The target was a MarR family regulatory protein from Staphylococcus aureus.

Target sequence (residues cited without a prefix): MLSQEFFNSFITIYRPYLKLAEPILEKHNIYYGQWLILRDIAKYQPTTLIEISHRRAIEKPTARKTLKALIENDLITVENSLEDKRQKFLTLTPKGHELYEIVVLMYKSSNKQ

Starting antibody Fv (heavy chain H:, light chain L:, each numbered sequentially): VH: EVQLVESGGGLVQPGGSLRLSCAASGFSLDDYDMSWVRQAPGKGLEWVATIEDGDDSTYYLDSVKGRFTISRDSSKNTLYLQMNSLRAEDTAVYYCAPEEYFTFSYWGQGTLVTVSS VL: DIQMTQSPSSLSASVGDRVTITCKASQNIYKFLAWYQQKPGKAPKTLIYLASKLETGVPSRFSGSGSGTDFTLTISSLQPEDFATYFCLQLDEYPFTFGQGTKVEIK

Predicted complex (target, then binder):
Amino acid sequence: MLSQEFFNSFITIYRPYLKLAEPILEKHNIYYGQWLILRDIAKYQPTTLIEISHRRAIEKPTARKTLKALIENDLITVENSLEDKRQKFLTLTPKGHELYEIVVLMYKSSNKQ
Amino acid sequence: EVQLVESGGGLVQPGGSLRLSCAASGFSLDDYDMSWVRQAPGKGLEWVATIEDGDDSTYYLDSVKGRFTISRDSSKNTLYLQMNSLRAEDTAVYYCAPEEYFTFSYWGQGTLVTVSS
Amino acid sequence: DIQMTQSPSSLSASVGDRVTITCKASQNIYKFLAWYQQKPGKAPKTLIYLASKLETGVPSRFSGSGSGTDFTLTISSLQPEDFATYFCLQLDEYPFTFGQGTKVEIK
Repeated sequence: MLSQEFFNSFITIYRPYLKLAEPILEKHNIYYGQWLILRDIAKYQPTTLIEISHRRAIEKPTARKTLKALIENDLITVENSLEDKRQKFLTLTPKGHELYEIVVLMYKSSNKQ
Repeated sequence: EVQLVESGGGLVQPGGSLRLSCAASGFSLDDYDMSWVRQAPGKGLEWVATIEDGDDSTYYLDSVKGRFTISRDSSKNTLYLQMNSLRAEDTAVYYCAPEEYFTFSYWGQGTLVTVSS
Repeated sequence: DIQMTQSPSSLSASVGDRVTITCKASQNIYKFLAWYQQKPGKAPKTLIYLASKLETGVPSRFSGSGSGTDFTLTISSLQPEDFATYFCLQLDEYPFTFGQGTKVEIK
């Protein structure tokens, strides 16, 4: 009961953020949850699936599905490590960086209002 | 250094069983989706099964579903393929391979399974 | 299931030749395609992942291109050590499926 009331209050607070980004994210065929992963990569790149899973407190299968969707839409890519042949890492593509910048600017404009 | 060593292959009669092992060193196989891929003599490559990291979800080639079971033992850093009700068409070299970032990064040397009367 | 049609099934070429191998998927697999090299009696070796990314330690004469359904592996100047069979693999969805292979023979 108490957790249900908290959950409902939480959804009410976050719904305006979902609605604000939704048109731009839909244009790029991604959902808000996928945007959050894209944003994490933008902040911490170069990064790995394991690091994202830890920072976001999400399960690896969920992170993997999200990364696949971001790759499908050409928003992120995988690069080889120059220092460790076994290591690969995630970075934004130019298209991914452009989306990140557009959404960040949109939120900055909204906050001024 | 990454190493994968498959074992447990051999000659078995149709309807028999074998358990393949793949011992990993140089990495934790718990950090990867792990797959078995086979190759019949003189033929191409065929994916057999995958066990995904995290929740250990399993996926199988239709022709082996219900007969083969992929599993892993984290304490031994070892992947297994339990093969039951073996058929002649299961004759192949079996490789294990980790998958991450949509490729099989490393391959073992394989272990031969021969199903013959 | 996604069918991967690889061509040609075999080819013969001289050292220094440019070799092109193609792989066609029965449906959109985006960039989720890898290329492998296999020499007789050996395990496969990764050449290319995500259609065009060169795996660490693979010579730069190898390159991959394509997305969607049509993919190409190119060897810009064939070397004697490139005598092998080449396979494409889609990793977009289960079951993962290989092309039938292309045997490259040195004249």

All structures and effects described here were predicted by a model, and none was tested experimentally.

The first mutant was H:S105Y/L:Y30N/L:F32E. Originally, H:S105 grazed K88, L:Y30 rested on E72, and L:F32 lay against the helix bearing K68, I71 and E72. Predicted binding was severely impaired, so the starting sequence remained the working design. H:Y105 packed against K88 and L:N30 still met E72, while L:E32 paired with K68 but lost I71. Trading a hydrophobic contact for a carboxylate beside E72 may have been costly.

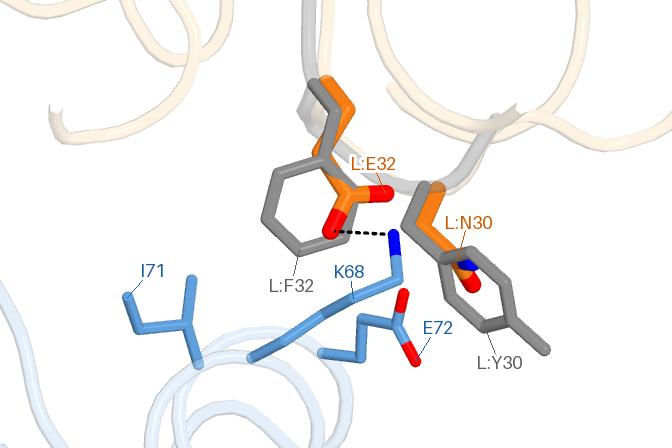
L:F32E and L:Y30N near K68, I71 and E72, with old side chains in gray, new ones in orange and target residues in blue. The close-ups each come from a single predicted structure, whose polar contacts are dashed; the text follows the consensus of the predictions, so the two can differ.

H:D31Q/H:D33W/L:L50Y replaced H:D31, which touched I50 and paired with K60, H:D33, which paired with R64, and L:L50, which contacted V78. Together, these mutations appeared to strongly disfavor binding in the model and were discarded. No reliable pose emerged, leaving lost charge pairing and added bulk as untested explanations.

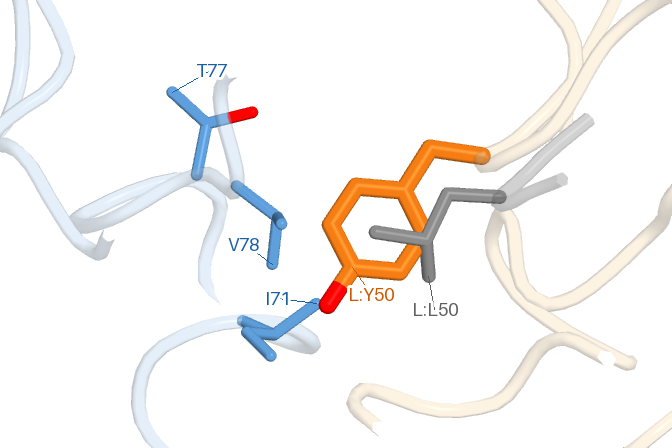
L:L50Y with I71, T77 and V78.

L:F32Y added only a hydroxyl to the ring lying on K68, I71 and E72. Predicted affinity worsened sharply, and the phenylalanine stayed. The tyrosine hydrogen-bonded to E72 and the K68 backbone but left I71, and L:K53 exchanged its salt bridge with E79 for contact with V78. The new hydrogen bonds apparently did not compensate for the altered packing.

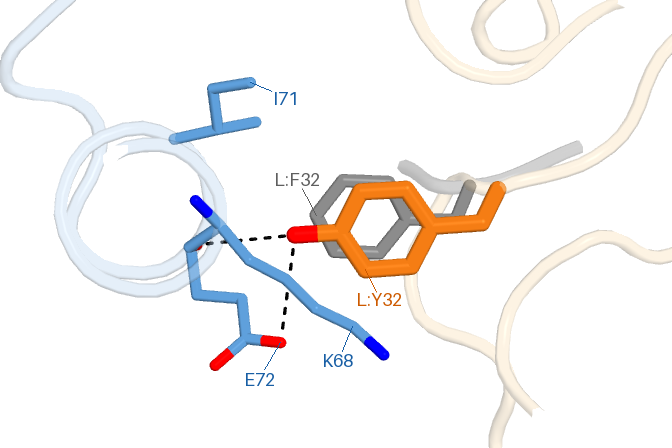
L:F32Y with K68, I71 and E72.

H:D33S/H:D53E/H:Y101W altered the aspartates paired with R64 and K60, respectively, and the CDR-H3 tyrosine that bonded to the L49 backbone amid V78, K88 and L90. According to the model, recognition probably remained intact, and the mutant was not adopted. H:S33 lost contact, but H:E53 took over R64. H:W101 gave up the hydrogen bond while adding I71 to its packing, so gains and losses may have balanced.

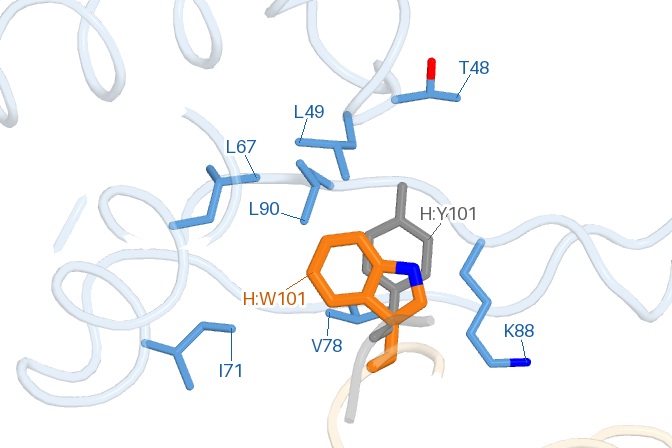
H:Y101W with T48, L49, L67, I71, V78, K88 and L90.

L:K53I removed a CDR-L2 lysine that hydrogen-bonded to T77 and formed a salt bridge with E79. The mutation was predicted to help binding and entered the working design. The isoleucine packed against V78. Exposed polar pairs often yield little because they compete with water, and covering this hydrophobic strand residue was plausibly worth more.

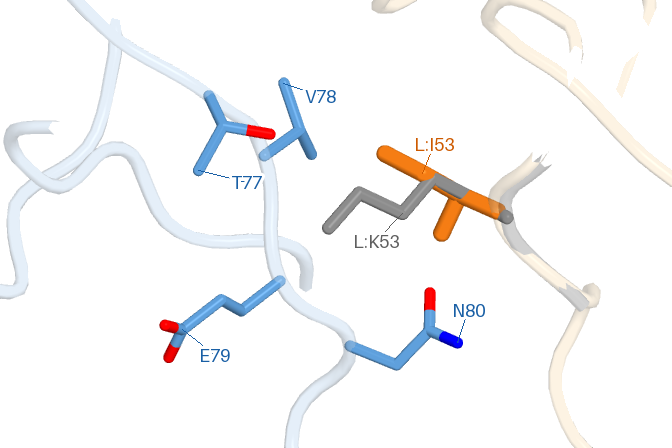
L:K53I with T77, V78, E79 and N80.

H:Y32G/H:D53N/L:F32Y changed a tyrosine resting on R86, the aspartate paired with K60, and the phenylalanine on K68, I71 and E72. Modelled binding was impaired, and the mutant was set aside. H:G32 lost contact, H:N53 only brushed K60, and L:Y32 again traded I71 for hydrogen bonds. Salt bridges to R64 and D74 also disappeared, although CDR-H3 gained contact with L67. L:F32Y, already unfavorable alone, probably contributed.

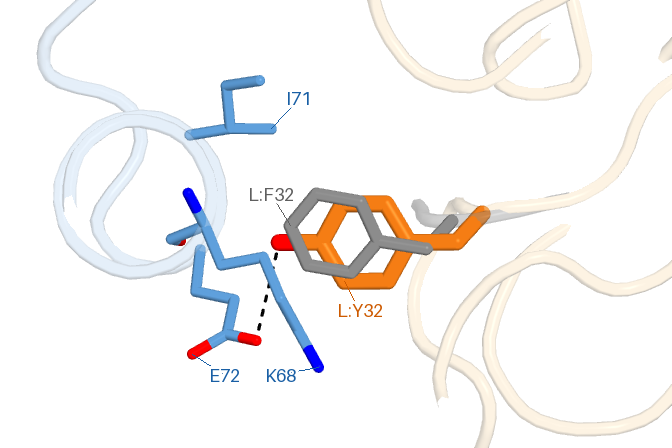
L:F32Y beside K68, I71 and E72.

H:E99D shortened a CDR-H3 residue that had no persistent target contact. Taken on its own, it appeared neutral for predicted binding and was not retained. The aspartate likewise made no lasting contact, consistent with little effect from a change that preserved the charge.

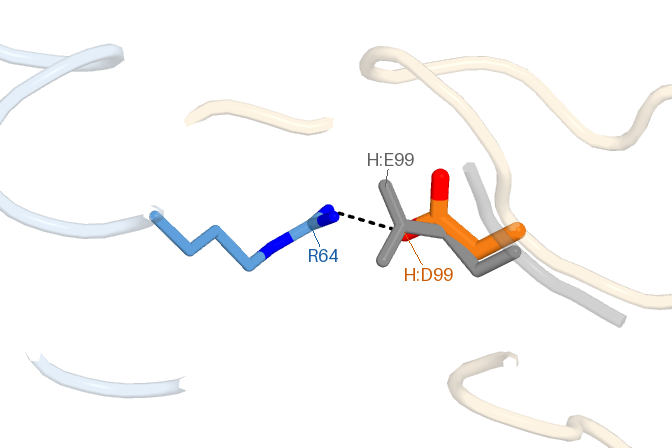
H:E99D near R64.

H:D31N/L:F32W/L:Y49F involved H:D31, then bonded to K60 through backbone, L:F32 on K68, I71 and E72, and the framework residue L:Y49, which packed on V78 and K88 and hydrogen-bonded to N80. Computed affinity fell steeply, and the working design stood. H:N31 kept its bond and touched I50, L:W32 kept its packing and bonded to E72, and L:F49 lost the N80 bond. That loss or the bulk of tryptophan may have mattered, but the contacts did not readily explain so large a decline.

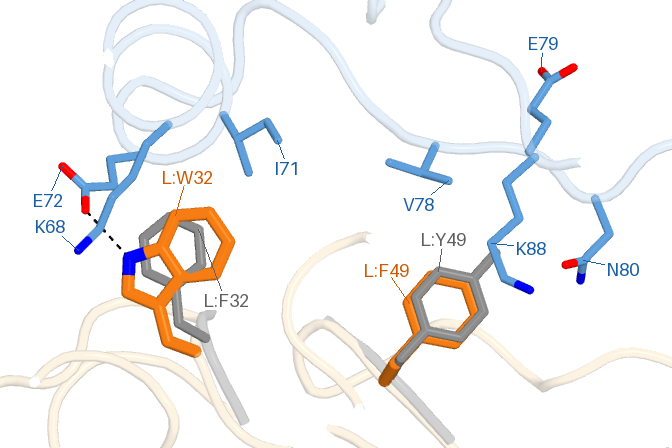
L:Y49F and L:F32W with K68, I71, E72, V78, E79, N80 and K88.

L:L54T changed a residue that engaged N80 through a backbone hydrogen bond. The model suggested that recognition was unaffected, and the leucine was kept. Threonine preserved the bond, as expected of a main-chain interaction, although H:Y101 no longer packed on L49, nor H:Y106 on R86.

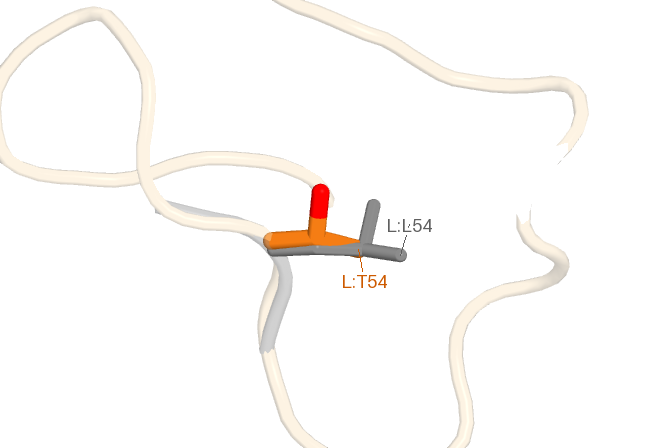
L:L54T, with no target residue close enough to be drawn.

H:F102Y/L:Y49L/L:L50F changed H:F102, which lay on K68 and I71, L:Y49, which met V78, N80 and K88, and L:L50, which touched V78. The combination was predicted to hurt binding badly and was dropped. H:Y102 kept its contacts and L:F50 added I71, but L:L49 retained only K88, and L:I53 lost V78. Disrupted packing around V78 and the missing N80 bond were plausible causes.

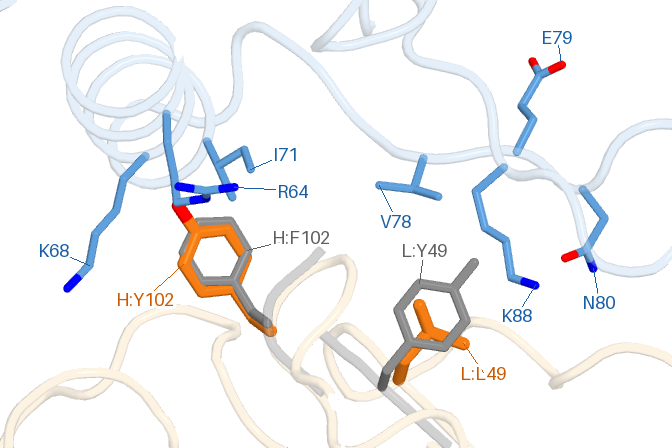
L:Y49L and H:F102Y with R64, K68, I71, V78, E79, N80 and K88.

In H:E52Q/H:D53S/H:S105D, the original H:E52 had no stable contact, H:D53 paired with K60, and H:S105 grazed K88. Predicted binding improved, and all three mutations joined the working design. H:Q52 remained out of contact, H:S53 lightly touched K60 and P61, and H:D55 settled against P61. H:D105 formed a salt bridge with K88, which may have outweighed the one lost at K60, although no mutation was tested separately.

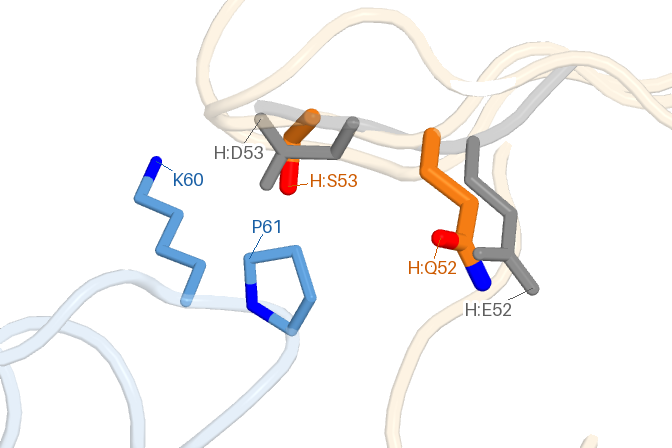
H:D53S and H:E52Q with K60 and P61.

L:K31R/L:L50F/L:F96M replaced the lysine paired with D74, the leucine on V78, and a phenylalanine without lasting target contact. Jointly, they appeared highly unfavorable for modelled binding and were rejected. The complex could not be placed with confidence. Every mutant with an aromatic residue at L:50 had fared poorly, hinting at limited room, but each carried other changes.

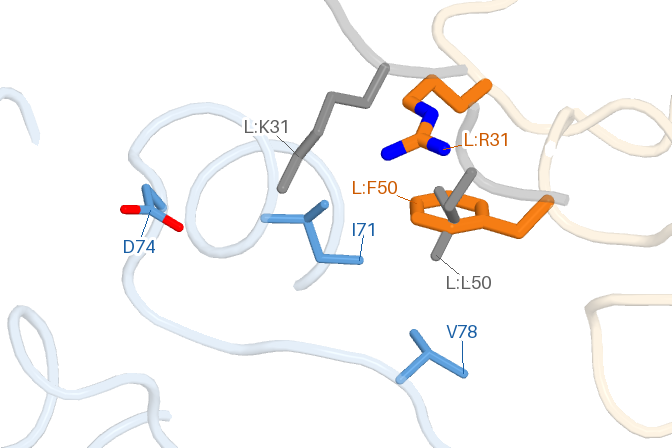
L:L50F and L:K31R with I71, D74 and V78.

H:Y101D/H:F102E/L:I53Y altered H:Y101, which contacted L49, V78, K88 and L90, H:F102, now against R64, K68 and I71, and L:I53 on V78. Predicted affinity dropped greatly, and the working design was unchanged. No dependable pose was obtained. Despite the nearby basic residues, carboxylates were probably poor substitutes for rings that covered hydrophobic surface.

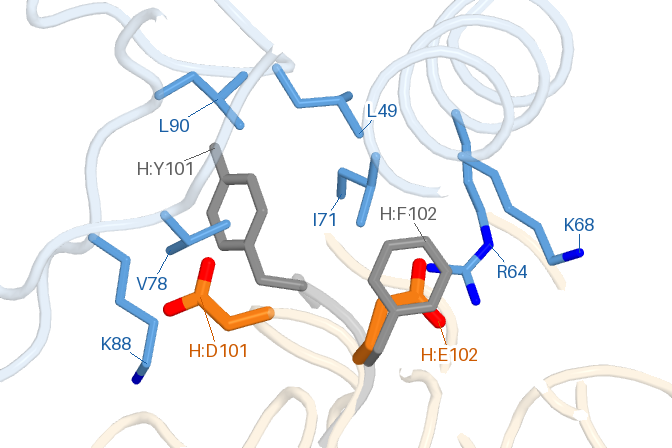
H:Y101D and H:F102E, superimposed on the earlier design's pose, with L49, R64, K68, I71, V78, K88 and L90.

H:F102H/L:F32L/L:L91V changed both phenylalanines that lay on K68 and I71, along with a leucine that made no steady contact. In the model, recognition was probably much impaired, and the mutant was abandoned. H:H102 touched K68, I71 and E72, L:L32 reached only E72, and L:V91 stayed out of contact. Other heavy-chain residues engaged R64, but H:Y101 lost its bond to L49. The smaller side chains likely covered the helix less well.

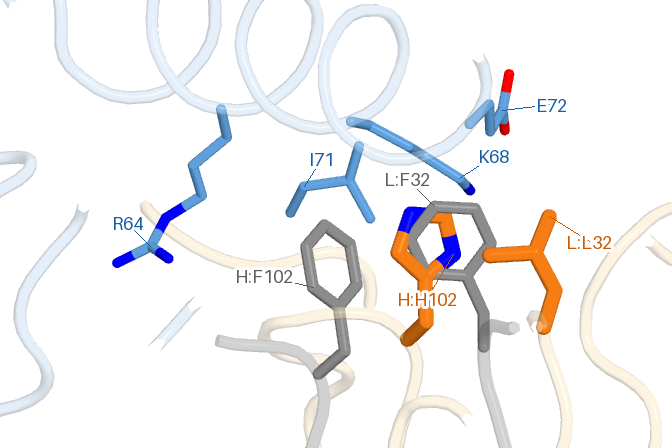
H:F102H and L:F32L with R64, K68, I71 and E72.

H:F102S removed the ring contacting R64, K68 and I71. It was predicted to hurt binding and was not kept. The serine merely grazed K68, and L:D92 lost its salt bridge to that lysine. New contacts from H:D33 to R64 and L:L91 to K68 apparently could not replace the aromatic packing.

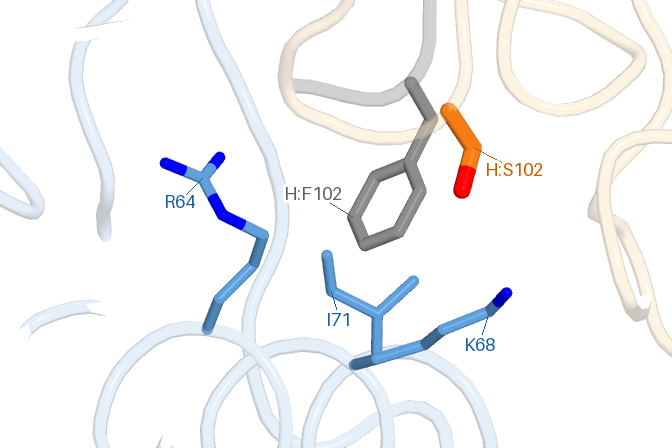
H:F102S with R64, K68 and I71.

H:F102W enlarged the same ring on R64, K68 and I71. Predicted binding improved, and the mutation was carried forward. Tryptophan preserved those contacts and reached L67, while H:S53 gained a hydrogen bond to K60. Together with the serine result, this suggested that the site rewarded a broad ring covering both hydrophobic residues and the aliphatic stems of basic ones.

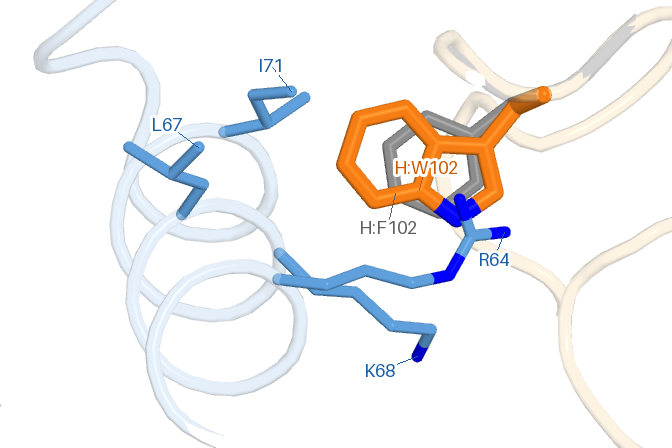
H:F102W with R64, L67, K68 and I71.

The best design thus combined H:E52Q/H:D53S/H:F102W/H:S105D/L:K53I. It had a confidently modelled interface and was predicted to bind far better than the starting antibody.

Final sequence: VH: EVQLVESGGGLVQPGGSLRLSCAASGFSLDDYDMSWVRQAPGKGLEWVATIQSGDDSTYYLDSVKGRFTISRDSSKNTLYLQMNSLRAEDTAVYYCAPEEYWTFDYWGQGTLVTVSS VL: DIQMTQSPSSLSASVGDRVTITCKASQNIYKFLAWYQQKPGKAPKTLIYLASILETGVPSRFSGSGSGTDFTLTISSLQPEDFATYFCLQLDEYPFTFGQGTKVEIK

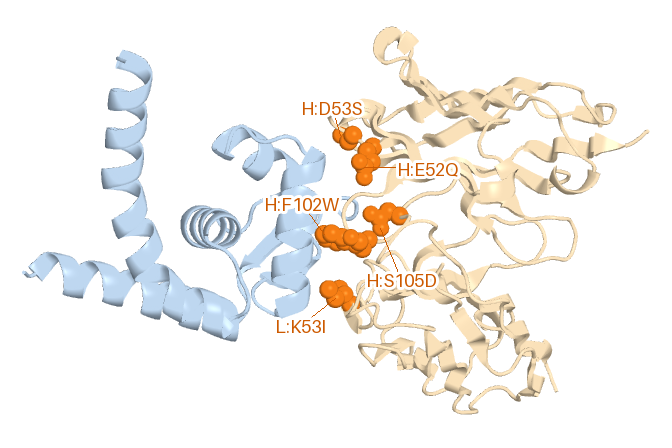
The final complex, with the target in pale blue, the binder in pale orange and the mutated side chains as orange spheres.

Overall, the predictions favored hydrophobic coverage of the helix around L67 and I71 and the strand around V78. The clearest preferences, each isolated by a single mutant, were tryptophan at H:102, isoleucine over lysine at L:53, and phenylalanine over tyrosine at L:32. Less direct evidence supported a large aromatic residue at H:101 against V78, K88 and L90, leucine at L:50, and tyrosine at L:49 for its bond to N80.

Around this core, the favored design matched the target's charges, with H:D105 and L:E55 at K88, H:E99 at R64, L:D92 at K68 and L:K31 at D74, whereas a neutral serine at H:53 sufficed beside K60. The predictions argued against shrinking or charging the CDR-H3 aromatic residues, replacing L:F32, introducing a ring at L:50, and sacrificing hydrophobic packing merely to add polar contacts.